# Designing an antibody Fv against a Bacteroidota thioesterase family protein

The target is a thioesterase family protein from Bacteroidota: MQRNRIQFTKPFQFEMQIPVRISDINYGGHVGNDSILSILHECRLNWLKQWNYTEMNAAGVGLIMADSAIQYRAEAFHGDILRAQLYVDEIGPMMFNIFYKLSAMRDAQPIDIVYARTCMVCFDYQQRTKTEIPVQLLEKLTK

The starting Fv (numbered sequentially along each chain, H: for heavy and L: for light, with target residues unprefixed): VH: QVQLVQSGAEVKKPGESVKVSCKASGYTFELRSLHWVRQAPGQGLEWMGWIFAYVNKTQYNEKFKGRVTITADKSTSTAYMELSSLRSEDTAVYYCARLDSTKNYWGQGTTVTVSS VL: DIQMTQSPSSLSASVGDRVTITCKASQNIDNTLAWYQQKPGKAPKLLISSASTLQSGVPSRFSGSGSGTDFTLTISSLQPEDFATYFCQQSDLFIYTFGQGTKVEIK

A model of the two together, with the target as the first chain:
């Protein structure tokens, strides 16, 4: 298995704040890995919403997550407000990658919590197959 | 009507390079990936790679990585495949193709013969 | 890398026979499997996409089935124009792999 480190190579295109909920906390008292994926998902959904897109309908296609990579930089705790940032890169004919950073403020200093990447694939739910990125979506992804 | 028209046959010596062109028409060239697939005499099909010209992204078959370069010129709607350090086993018909999720379009093929 | 293994590599059959060709992927590729027909001197022709979706203009005697790792192309009643080589092809990770081909010959 090849280990790939996530490096941010472009400016972030979207950001929002996501408060850590008690339901995000695992038994060890910090945000669990499953909760990180849910937080990234929330960020992605709000990013799509700026164009009235959903994951079921982004310019006429669905978006599914084909894989993910998560690098845990520091723990997050209940009471944290995460700054979630993302940008799109590595755009192919039917897929694109989203790169994410989650950070928090502690003692007036920013602390990196997670670096992540998700591979999103365009999907036709009626034909149950991968499909090409619509031109309208490509235009949004490349701005 | 989608058409993919390739450059003519080539005869090469081992160690040389070949560059095959594929001119596309009937669609917006950069909005679909263009593939290169080869077939040696009496053998099966072998995928070499694709280019997605909208963002100039390529993906290669690892077997050819380091010897194959796929490029595109959006202004002429033309893709190119260059294979370097040719060997006799590179003798094949080389196809460009649009391998969409529901439709395929193939060029006529370009015969490349590598012989001493 | 995903490997695609076809069986058999060749077969002999008579007009009217039912022909079955299998393709096995080295890992789960869901339904990202296509079937092609190729006649000598011609580019391949797409018959079936997404494991089971018959392409426009392809006779209904052709059908595809399977998902995951095991896939089947069936010709329900072989016709003279069906003597050709058949290839499967996967595209799950946006890296394309063809099976080695199955030559269908007249008996």
């Amino acid at each position: 298995m090849q280990r790939n480190r996530i490096q941010f190579t472009k400016p972030f295109q979207f950001e929002m704040q996501i408060p850590v909920r008690i339901s995000d906390i695992n038994y060890g008292g910090h945000v669990g890995n499953d909760s990180i994926l849910s937080i990234l998902h929330e960020c992605r959904l709000n990013w799509l919403k700026q164009w009235n897109y959903t994951e079921m309908n982004a310019a006429g296609v669905g978006l599914i997550m084909a894989d993910s990579a998560i690098q845990y930089r520091a723990e997050a705790f209940h009471g944290d407000i995460l700054r979630a940032q993302l940008y799109v890169d590595e755009i192919g004919p039917m897929m694109f990658n989203i790169f994410y950073k989650l950070s928090a403020m502690r003692d007036a200093q920013p602390i990196d919590i997670v670096y992540a990447r998700t591979c999103m694939v365009c999907f036709d739910y009626q034909q149950r197959t991968k499909t090409e990125i619509p031109v309208q979506l490509l235009e949004k992804l490349t701005k | 009507q989608v058409q993919l028209v390739q450059s003519g046959a080539e005869v090469k010596k081992p160690g040389e390079s070949v560059k095959v062109s594929c001119k596309a028409s009937g669609y917006t060239f950069e909005l679909r990936s263009l593939h290169w697939v080869r077939q040696a005499p009496g053998q099966g099909l072998e995928w070499m790679g694709w280019i997605f010209a909208y963002v100039n992204k390529t993906q290669y078959n690892e077997k050819f990585k380091g010897r194959v370069t796929i490029t595109a010129d959006k202004s002429t709607s033309t893709a190119y495949m260059e294979l370097s350090s040719l060997r006799s086993e590179d003798t094949a018909v080389y196809y460009c193709a649009r391998l969409d999720s529901t439709k395929n379009y193939w060029g006529q093929g370009t015969t490349v013969t590598v012989s001493s | 890398d995903i490997q695609m293994t076809q069986s058999p590599s060749s077969l002999s059959a008579s007009v009217g026979d039912r022909v079955t060709i299998t393709c096995k992927a080295s890992q789960n590729i869901d339904n990202t499997l296509a079937w092609y027909q190729q006649k000598p001197g011609k580019a391949p022709k797409l018959l079936i996409s997404s494991a089971s979706t018959l392409q426009s203009g392809v006779p209904s005697r052709f059908s595809g089935s399977g998902s995951g790792t095991d896939f089947t192309l069936t010709i329900s009643s072989l016709q003279p124009e069906d003597f050709a080589t058949y290839f499967c092809q996967q595209s799950d990770l946006f890296i394309y792999t063809f099976g080695q081909g199955t030559k269908v010959e007249i008996k």

Structures and outcomes alike are computed rather than measured, so read every binding effect as a prediction.

## The heavy-chain loops

Problem: H:Phe52 lies against Gly92, Pro93 and Leu138, H:Lys57 touches Ile91 and Gly92, and H:Ser101 hydrogen-bonds to Glu132. Does H:Phe52→Leu/H:Lys57→Arg/H:Ser101→Thr make a weaker predicted binder?

Solution: Not weaker; stronger, in fact, by prediction, and this variant becomes the current lead. H:Arg57 contacts Glu90 and hydrogen-bonds to the Ile91 backbone, H:Thr101 keeps the Glu132 bonds, and H:Leu52 only grazes the target. Elsewhere, H:Arg32 gains a bond to the Ile133 backbone. The added bonds may outweigh the lost aromatic packing, but no single replacement can take credit.

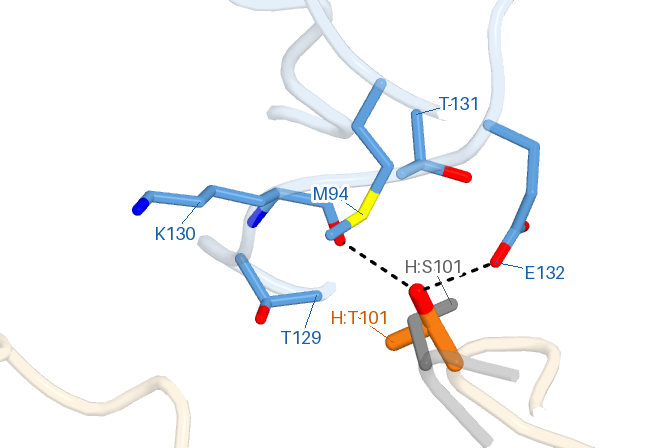
H:Ser101→Thr near Lys130, Thr131 and Glu132, with the old side chain gray, the new one orange and target residues blue. In every panel, a dashed line is a polar contact in that particular model; a bond that most other predictions lack is treated as absent in the text.

Problem: H:Leu31 rests on Val135. Is H:Leu31→Tyr predicted to strengthen or weaken binding?

Solution: It is predicted to strengthen it, and is carried forward. Tyrosine keeps the Val135 contact and reaches Glu139, packing against it and forming a hydrogen bond. A ring tipped with a hydroxyl probably suits this helix, where nonpolar and acidic side chains sit together.

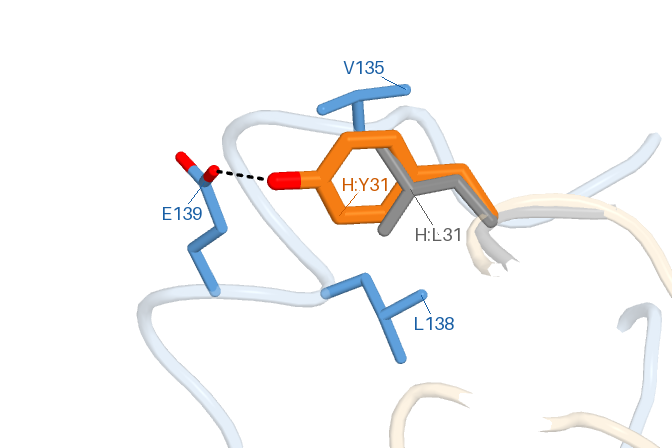
H:Leu31→Tyr beside Val135, Leu138 and Glu139.

Problem: H:Ser33 touches Pro93. True or false: H:Ser33→Ala would boost predicted affinity.

Solution: False; predicted affinity stays level, and the current lead keeps serine. Alanine still touches Pro93, suggesting that this contact needs no hydroxyl.

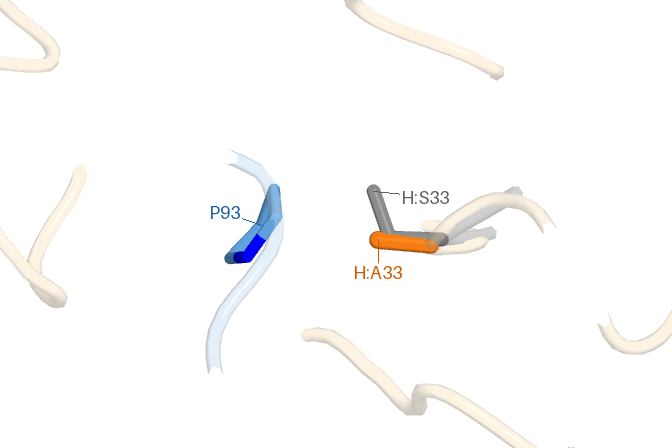
H:Ser33→Ala beside Pro93.

Problem: H:Tyr31 contacts Val135 and Glu139, H:Trp50 covers Gly92 and Pro93, and H:Asp100 sits against the similarly charged Glu132. Tag H:Tyr31→Phe/H:Trp50→Ile/H:Asp100→Arg as better, worse or a tie.

Solution: Far worse in predicted binding, so it is dropped. The variant cannot be placed reliably on the target, leaving its contacts unknown. Arginine would remove a charge repulsion, but any benefit may be swamped by losing the tyrosine hydroxyl and the broad tryptophan ring.

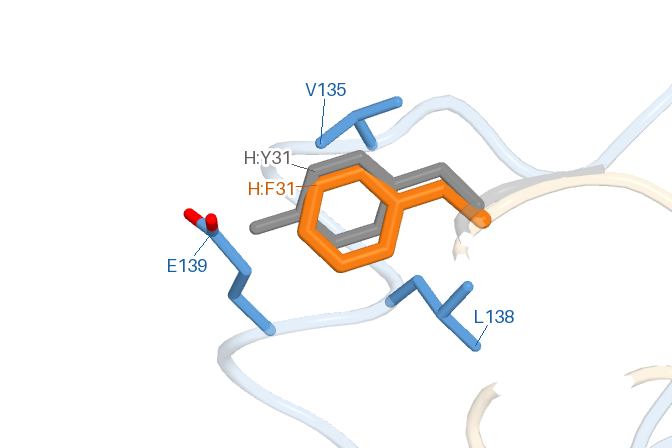
H:Tyr31→Phe with Val135, Leu138 and Glu139.

Problem: H:Tyr31 hydrogen-bonds to Glu139 and H:Thr101 to Glu132, while H:Trp50 lies over Gly92 and Pro93. Does H:Tyr31→Asn/H:Trp50→Met/H:Thr101→Trp make the association less stable?

Solution: Yes, the modelled association becomes much less stable, and the current lead stands. No dependable bound arrangement emerges. Asparagine may be too short to reach Glu139, and tryptophan may crowd the loop around Glu132, though neither effect is isolated.

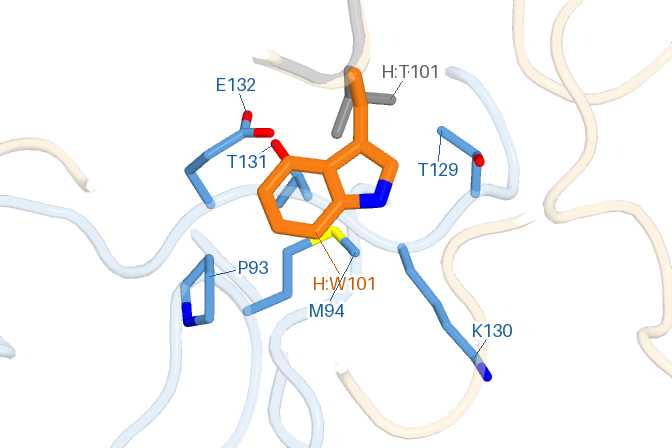
H:Thr101→Trp laid onto the earlier design's pose, near Met94, Lys130 and Glu132.

## CDR-H1 and the light-chain loops

Problem: H:Tyr31 engages Val135 and Glu139, while L:Ser91 grazes Met94 and L:Tyr96 grazes Pro93 and Met94. How does binding shift, if at all, with H:Tyr31→Leu/L:Ser91→Asn/L:Tyr96→Phe?

Solution: Predicted binding shifts sharply downward, and the variant is set aside. H:Leu31 touches Val135 and Leu138 but loses the Glu139 bond. L:Asn91 settles against Met94, and L:Phe96 makes no consistent contact. Undoing the earlier tyrosine gain probably contributes, and the light-chain replacements may add to the cost.

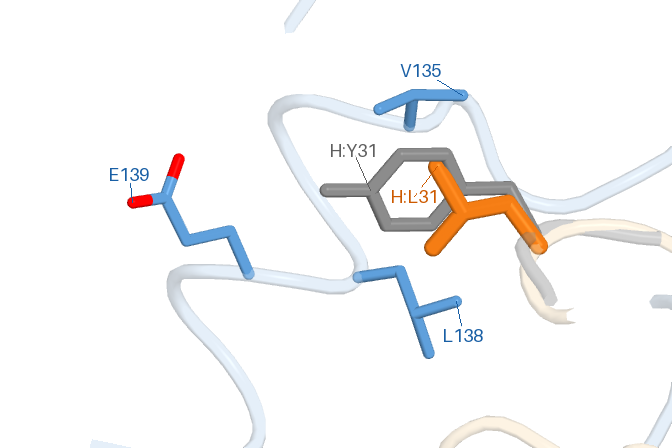
H:Tyr31→Leu near Val135, Leu138 and Glu139.

Problem: H:Arg32 hydrogen-bonds to the Ile133 backbone. Would H:Arg32→Lys make this a weaker binder?

Solution: Not weaker, just equivalent in the prediction, so arginine stays. Lysine has no lasting contact with the target, which suggests that this backbone bond contributes little by itself.

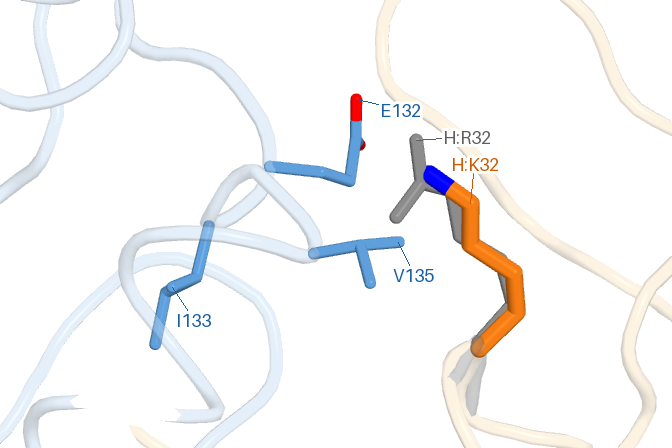
H:Arg32→Lys near Glu132, Ile133 and Val135.

Problem: H:Arg32 bonds to Ile133, H:Leu52 brushes Ile91 and Gly92, and L:Phe94 rests on Gly92 and Met95. Is H:Arg32→Leu/H:Leu52→Arg/L:Phe94→Asn predicted to strengthen or weaken binding?

Solution: It is predicted to weaken it greatly, and is not kept. The modelled complex is too uncertain to reveal contacts. One possibility is that a charged arginine is poorly accommodated beside the nonpolar Ile91.

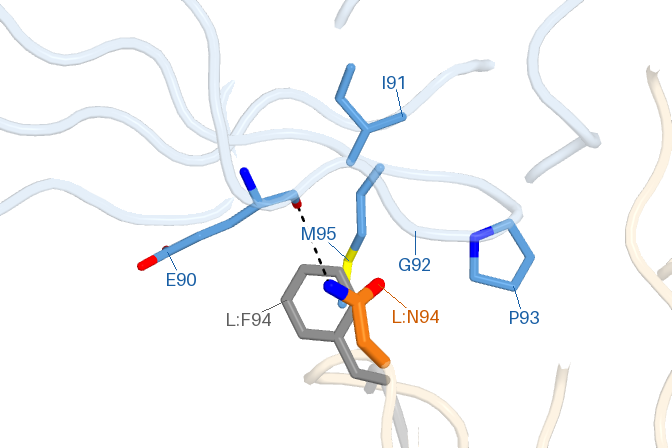
L:Phe94→Asn near Gly92, Pro93 and Met95.

Problem: H:Asn56 has no regular target partner, L:Thr32 leans on Lys130, and L:Phe94 touches Gly92 and Met95. True or false: H:Asn56→Asp/L:Thr32→Ser/L:Phe94→Leu would boost affinity.

Solution: True, predicted affinity goes up, and all three replacements enter the current lead. L:Leu94 keeps Met95, L:Ser32 only skims Lys130, and H:Asp56 still lacks a partner. Its neighbour H:Arg57 gains a hydrogen bond to the Glu90 backbone. That bond may help, but the contacts do not show which replacement is responsible.

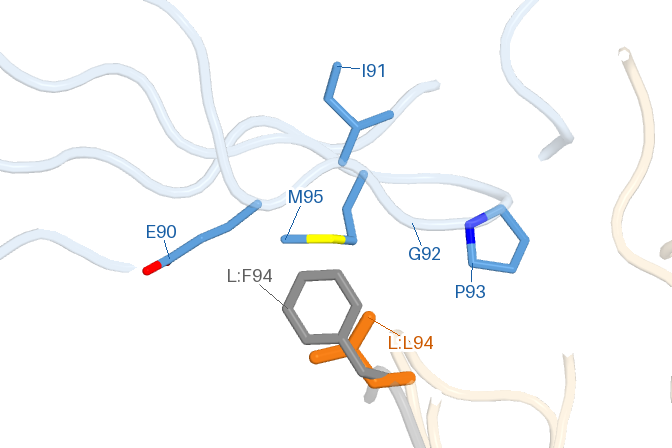
L:Phe94→Leu near Gly92, Pro93 and Met95.

## The target helix and the Met95 patch

Problem: H:Tyr54 spans Leu138, Glu139 and Thr142, H:Asn104 has no consistent contact, and L:Asp30 brushes Lys130. Is H:Tyr54→Lys/H:Asn104→Ala/L:Asp30→Gly better, worse or a tie?

Solution: A predicted tie, leaving the current lead unchanged. H:Lys54 retains only Leu138, and neither H:Ala104 nor L:Gly30 engages the target. Lysine's hydrocarbon stem may supply enough of the packing that the ring provides.

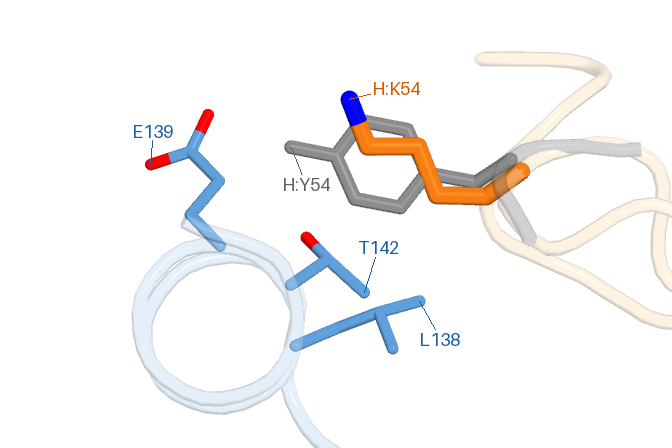
H:Tyr54→Lys beside Leu138, Glu139 and Thr142.

Problem: H:Tyr31 touches Val135 and bonds to Glu139, L:Asp92 has no stable partner, and L:Leu93 sits against Met95 and Val121. Does H:Tyr31→Phe/L:Asp92→Gln/L:Leu93→Phe make the association less stable?

Solution: Yes, the computed association is far less stable, and the variant is discarded. H:Phe31 packs along the helix but cannot hydrogen-bond to Glu139, and L:Phe93 loses both nonpolar contacts. These losses plausibly outweigh a new bond from L:Gln92 to Lys130.

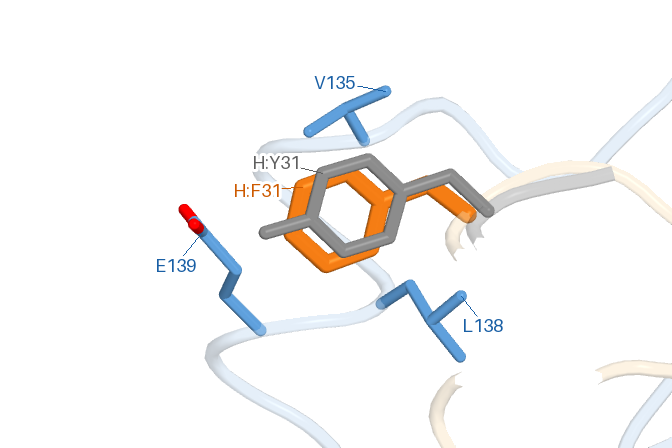
H:Tyr31→Phe beside Val135, Leu138 and Glu139.

Problem: H:Ser33 meets Pro93, L:Ser91 skims Met94, and L:Leu94 rests on Met95. How does binding shift, if at all, with H:Ser33→Val/L:Ser91→Met/L:Leu94→Thr?

Solution: Predicted binding does not appreciably shift, so the current lead remains. H:Val33 and L:Thr94 keep the old partners, and L:Met91 packs against Met94. H:Thr101 loses a bond to the Lys130 backbone present in the current lead. This patch seems to accept several side chains that preserve its packing.

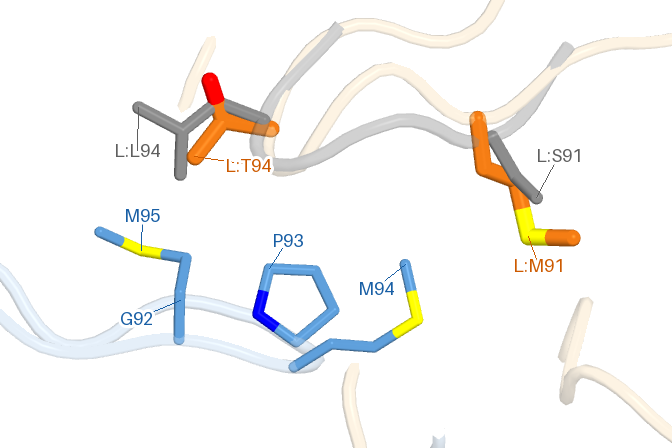
L:Leu94→Thr and L:Ser91→Met near Pro93, Met94 and Met95.

## Target backbone contacts and the neighbouring helix

Problem: H:Arg32 bonds to the backbone of Ile133 and H:Arg57 to that of Glu90 and Ile91, while L:Asp30 grazes Lys130. Might H:Arg32→Asn/H:Arg57→Ile/L:Asp30→Trp make a weaker binder?

Solution: Yes, a much weaker predicted binder, which is not carried forward. Its position on the target is unresolved. Isoleucine cannot reproduce the side-chain hydrogen bonds of H:Arg57, a plausible cause, although the other replacements could also matter.

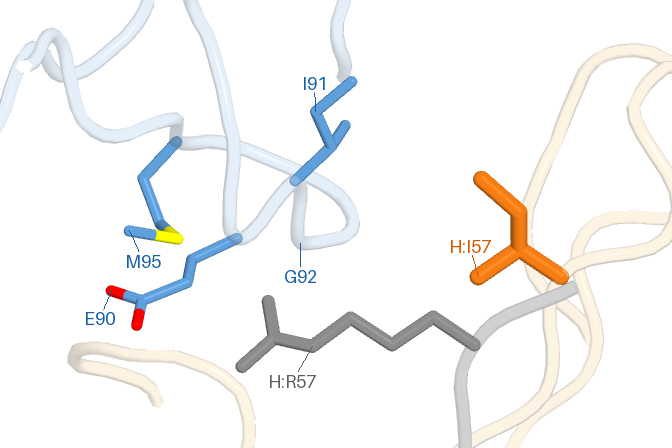
H:Arg57→Ile near Glu90, Ile91 and Gly92.

Problem: H:Tyr54 lies along Leu138, Glu139 and Thr142. Is H:Tyr54→Lys alone predicted to strengthen or weaken binding?

Solution: Neither; predicted binding stays about the same, and tyrosine is retained. Lysine touches Leu138 and Thr142 but forms no salt bridge with Glu139. The aromatic ring appears dispensable here.

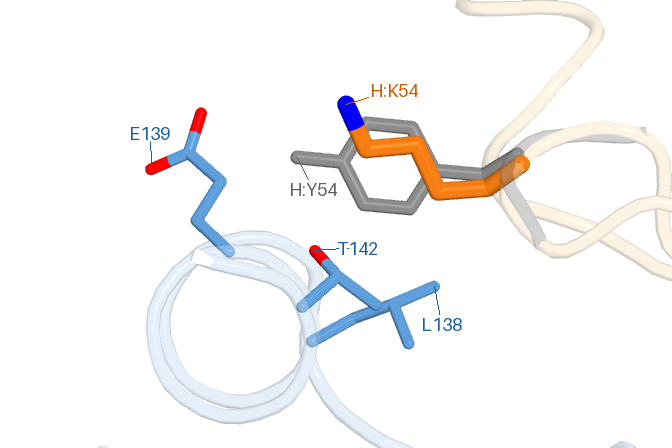
H:Tyr54→Lys with Leu138, Glu139 and Thr142.

Problem: H:Tyr31 bonds to Glu139, H:Tyr54 lies on the same helix, and L:Asn31 bonds to the Arg128 backbone. Tag H:Tyr31→Gln/H:Tyr54→His/L:Asn31→Leu as better, worse or a tie.

Solution: Far worse by prediction, so the current lead holds. H:Gln31 still bonds to Glu139, and H:His54 adds a bond to Thr142. However, L:Leu31 loses the Arg128 bond, and L:Ser50 loses its bond to Thr129. The cost may come from these light-chain losses, from removing the H:Tyr31 ring, or both.

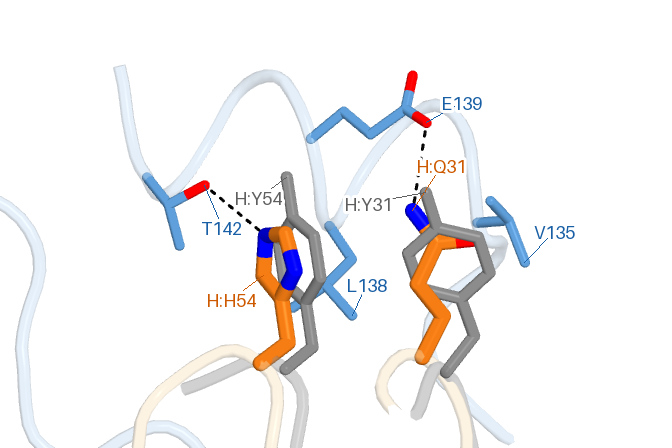
H:Tyr31→Gln and H:Tyr54→His beside Val135, Leu138, Glu139 and Thr142.

Problem: H:Thr102 only just reaches Gln127. True or false: H:Thr102→Phe would boost affinity.

Solution: False; predicted affinity stays level, and threonine remains. Phenylalanine packs against Gln127 and Thr129, while H:Thr101 loses its bond to the Lys130 backbone. The gain and loss may cancel.

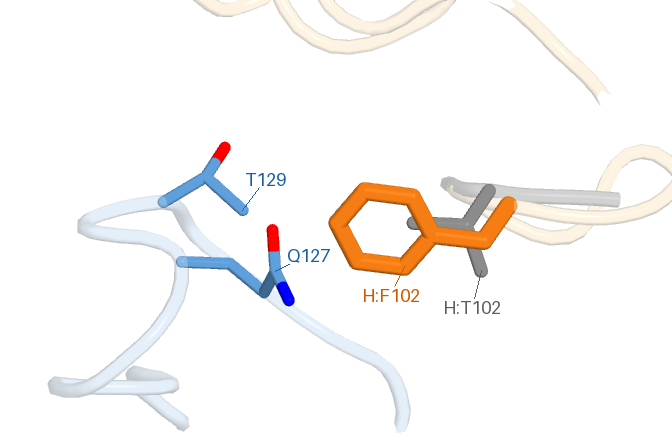
H:Thr102→Phe beside Gln127 and Thr129.

## The whole interface

The best design carries H:Leu31→Tyr/H:Phe52→Leu/H:Asn56→Asp/H:Lys57→Arg/H:Ser101→Thr/L:Thr32→Ser/L:Phe94→Leu and is predicted to bind far better than the starting Fv, with a confidently modelled interface.

Its sequence: VH: QVQLVQSGAEVKKPGESVKVSCKASGYTFEYRSLHWVRQAPGQGLEWMGWILAYVDRTQYNEKFKGRVTITADKSTSTAYMELSSLRSEDTAVYYCARLDTTKNYWGQGTTVTVSS VL: DIQMTQSPSSLSASVGDRVTITCKASQNIDNSLAWYQQKPGKAPKLLISSASTLQSGVPSRFSGSGSGTDFTLTISSLQPEDFATYFCQQSDLLIYTFGQGTKVEIK

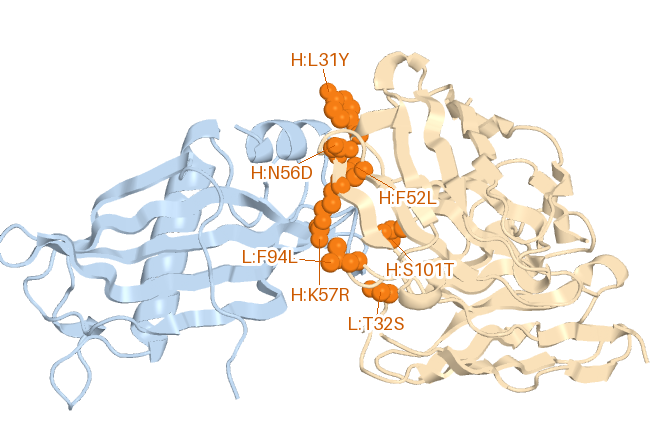
The final complex, with the target pale blue, the binder pale orange and side chains that differ from the start as orange spheres.

The predictions most clearly favor H:Tyr31, whose ring meets Val135 while its hydroxyl reaches Glu139. It is the only replacement that helps when tested alone, and every variant removing it fares far worse, though always alongside other changes.

They also appear to favor hydrogen-bonding side chains facing the target backbone: H:Arg57 at Glu90 and Ile91, L:Asn31 at Arg128, and a small H:Thr101 beside Lys130 and Glu132. Nonpolar packing comes from H:Trp50 over Gly92 and Pro93, and from L:Leu93 and L:Leu94 at Met95. Support for these positions comes only from combined replacements.

There is room for lysine in place of H:Arg32 or H:Tyr54, alanine for H:Ser33, and phenylalanine for H:Thr102, but none improves predicted binding. The predictions argue against combinations that strip out hydrogen bonds to the target backbone, shrink H:Trp50, or put bulkier residues in place of H:Leu52, H:Thr101 or L:Leu93.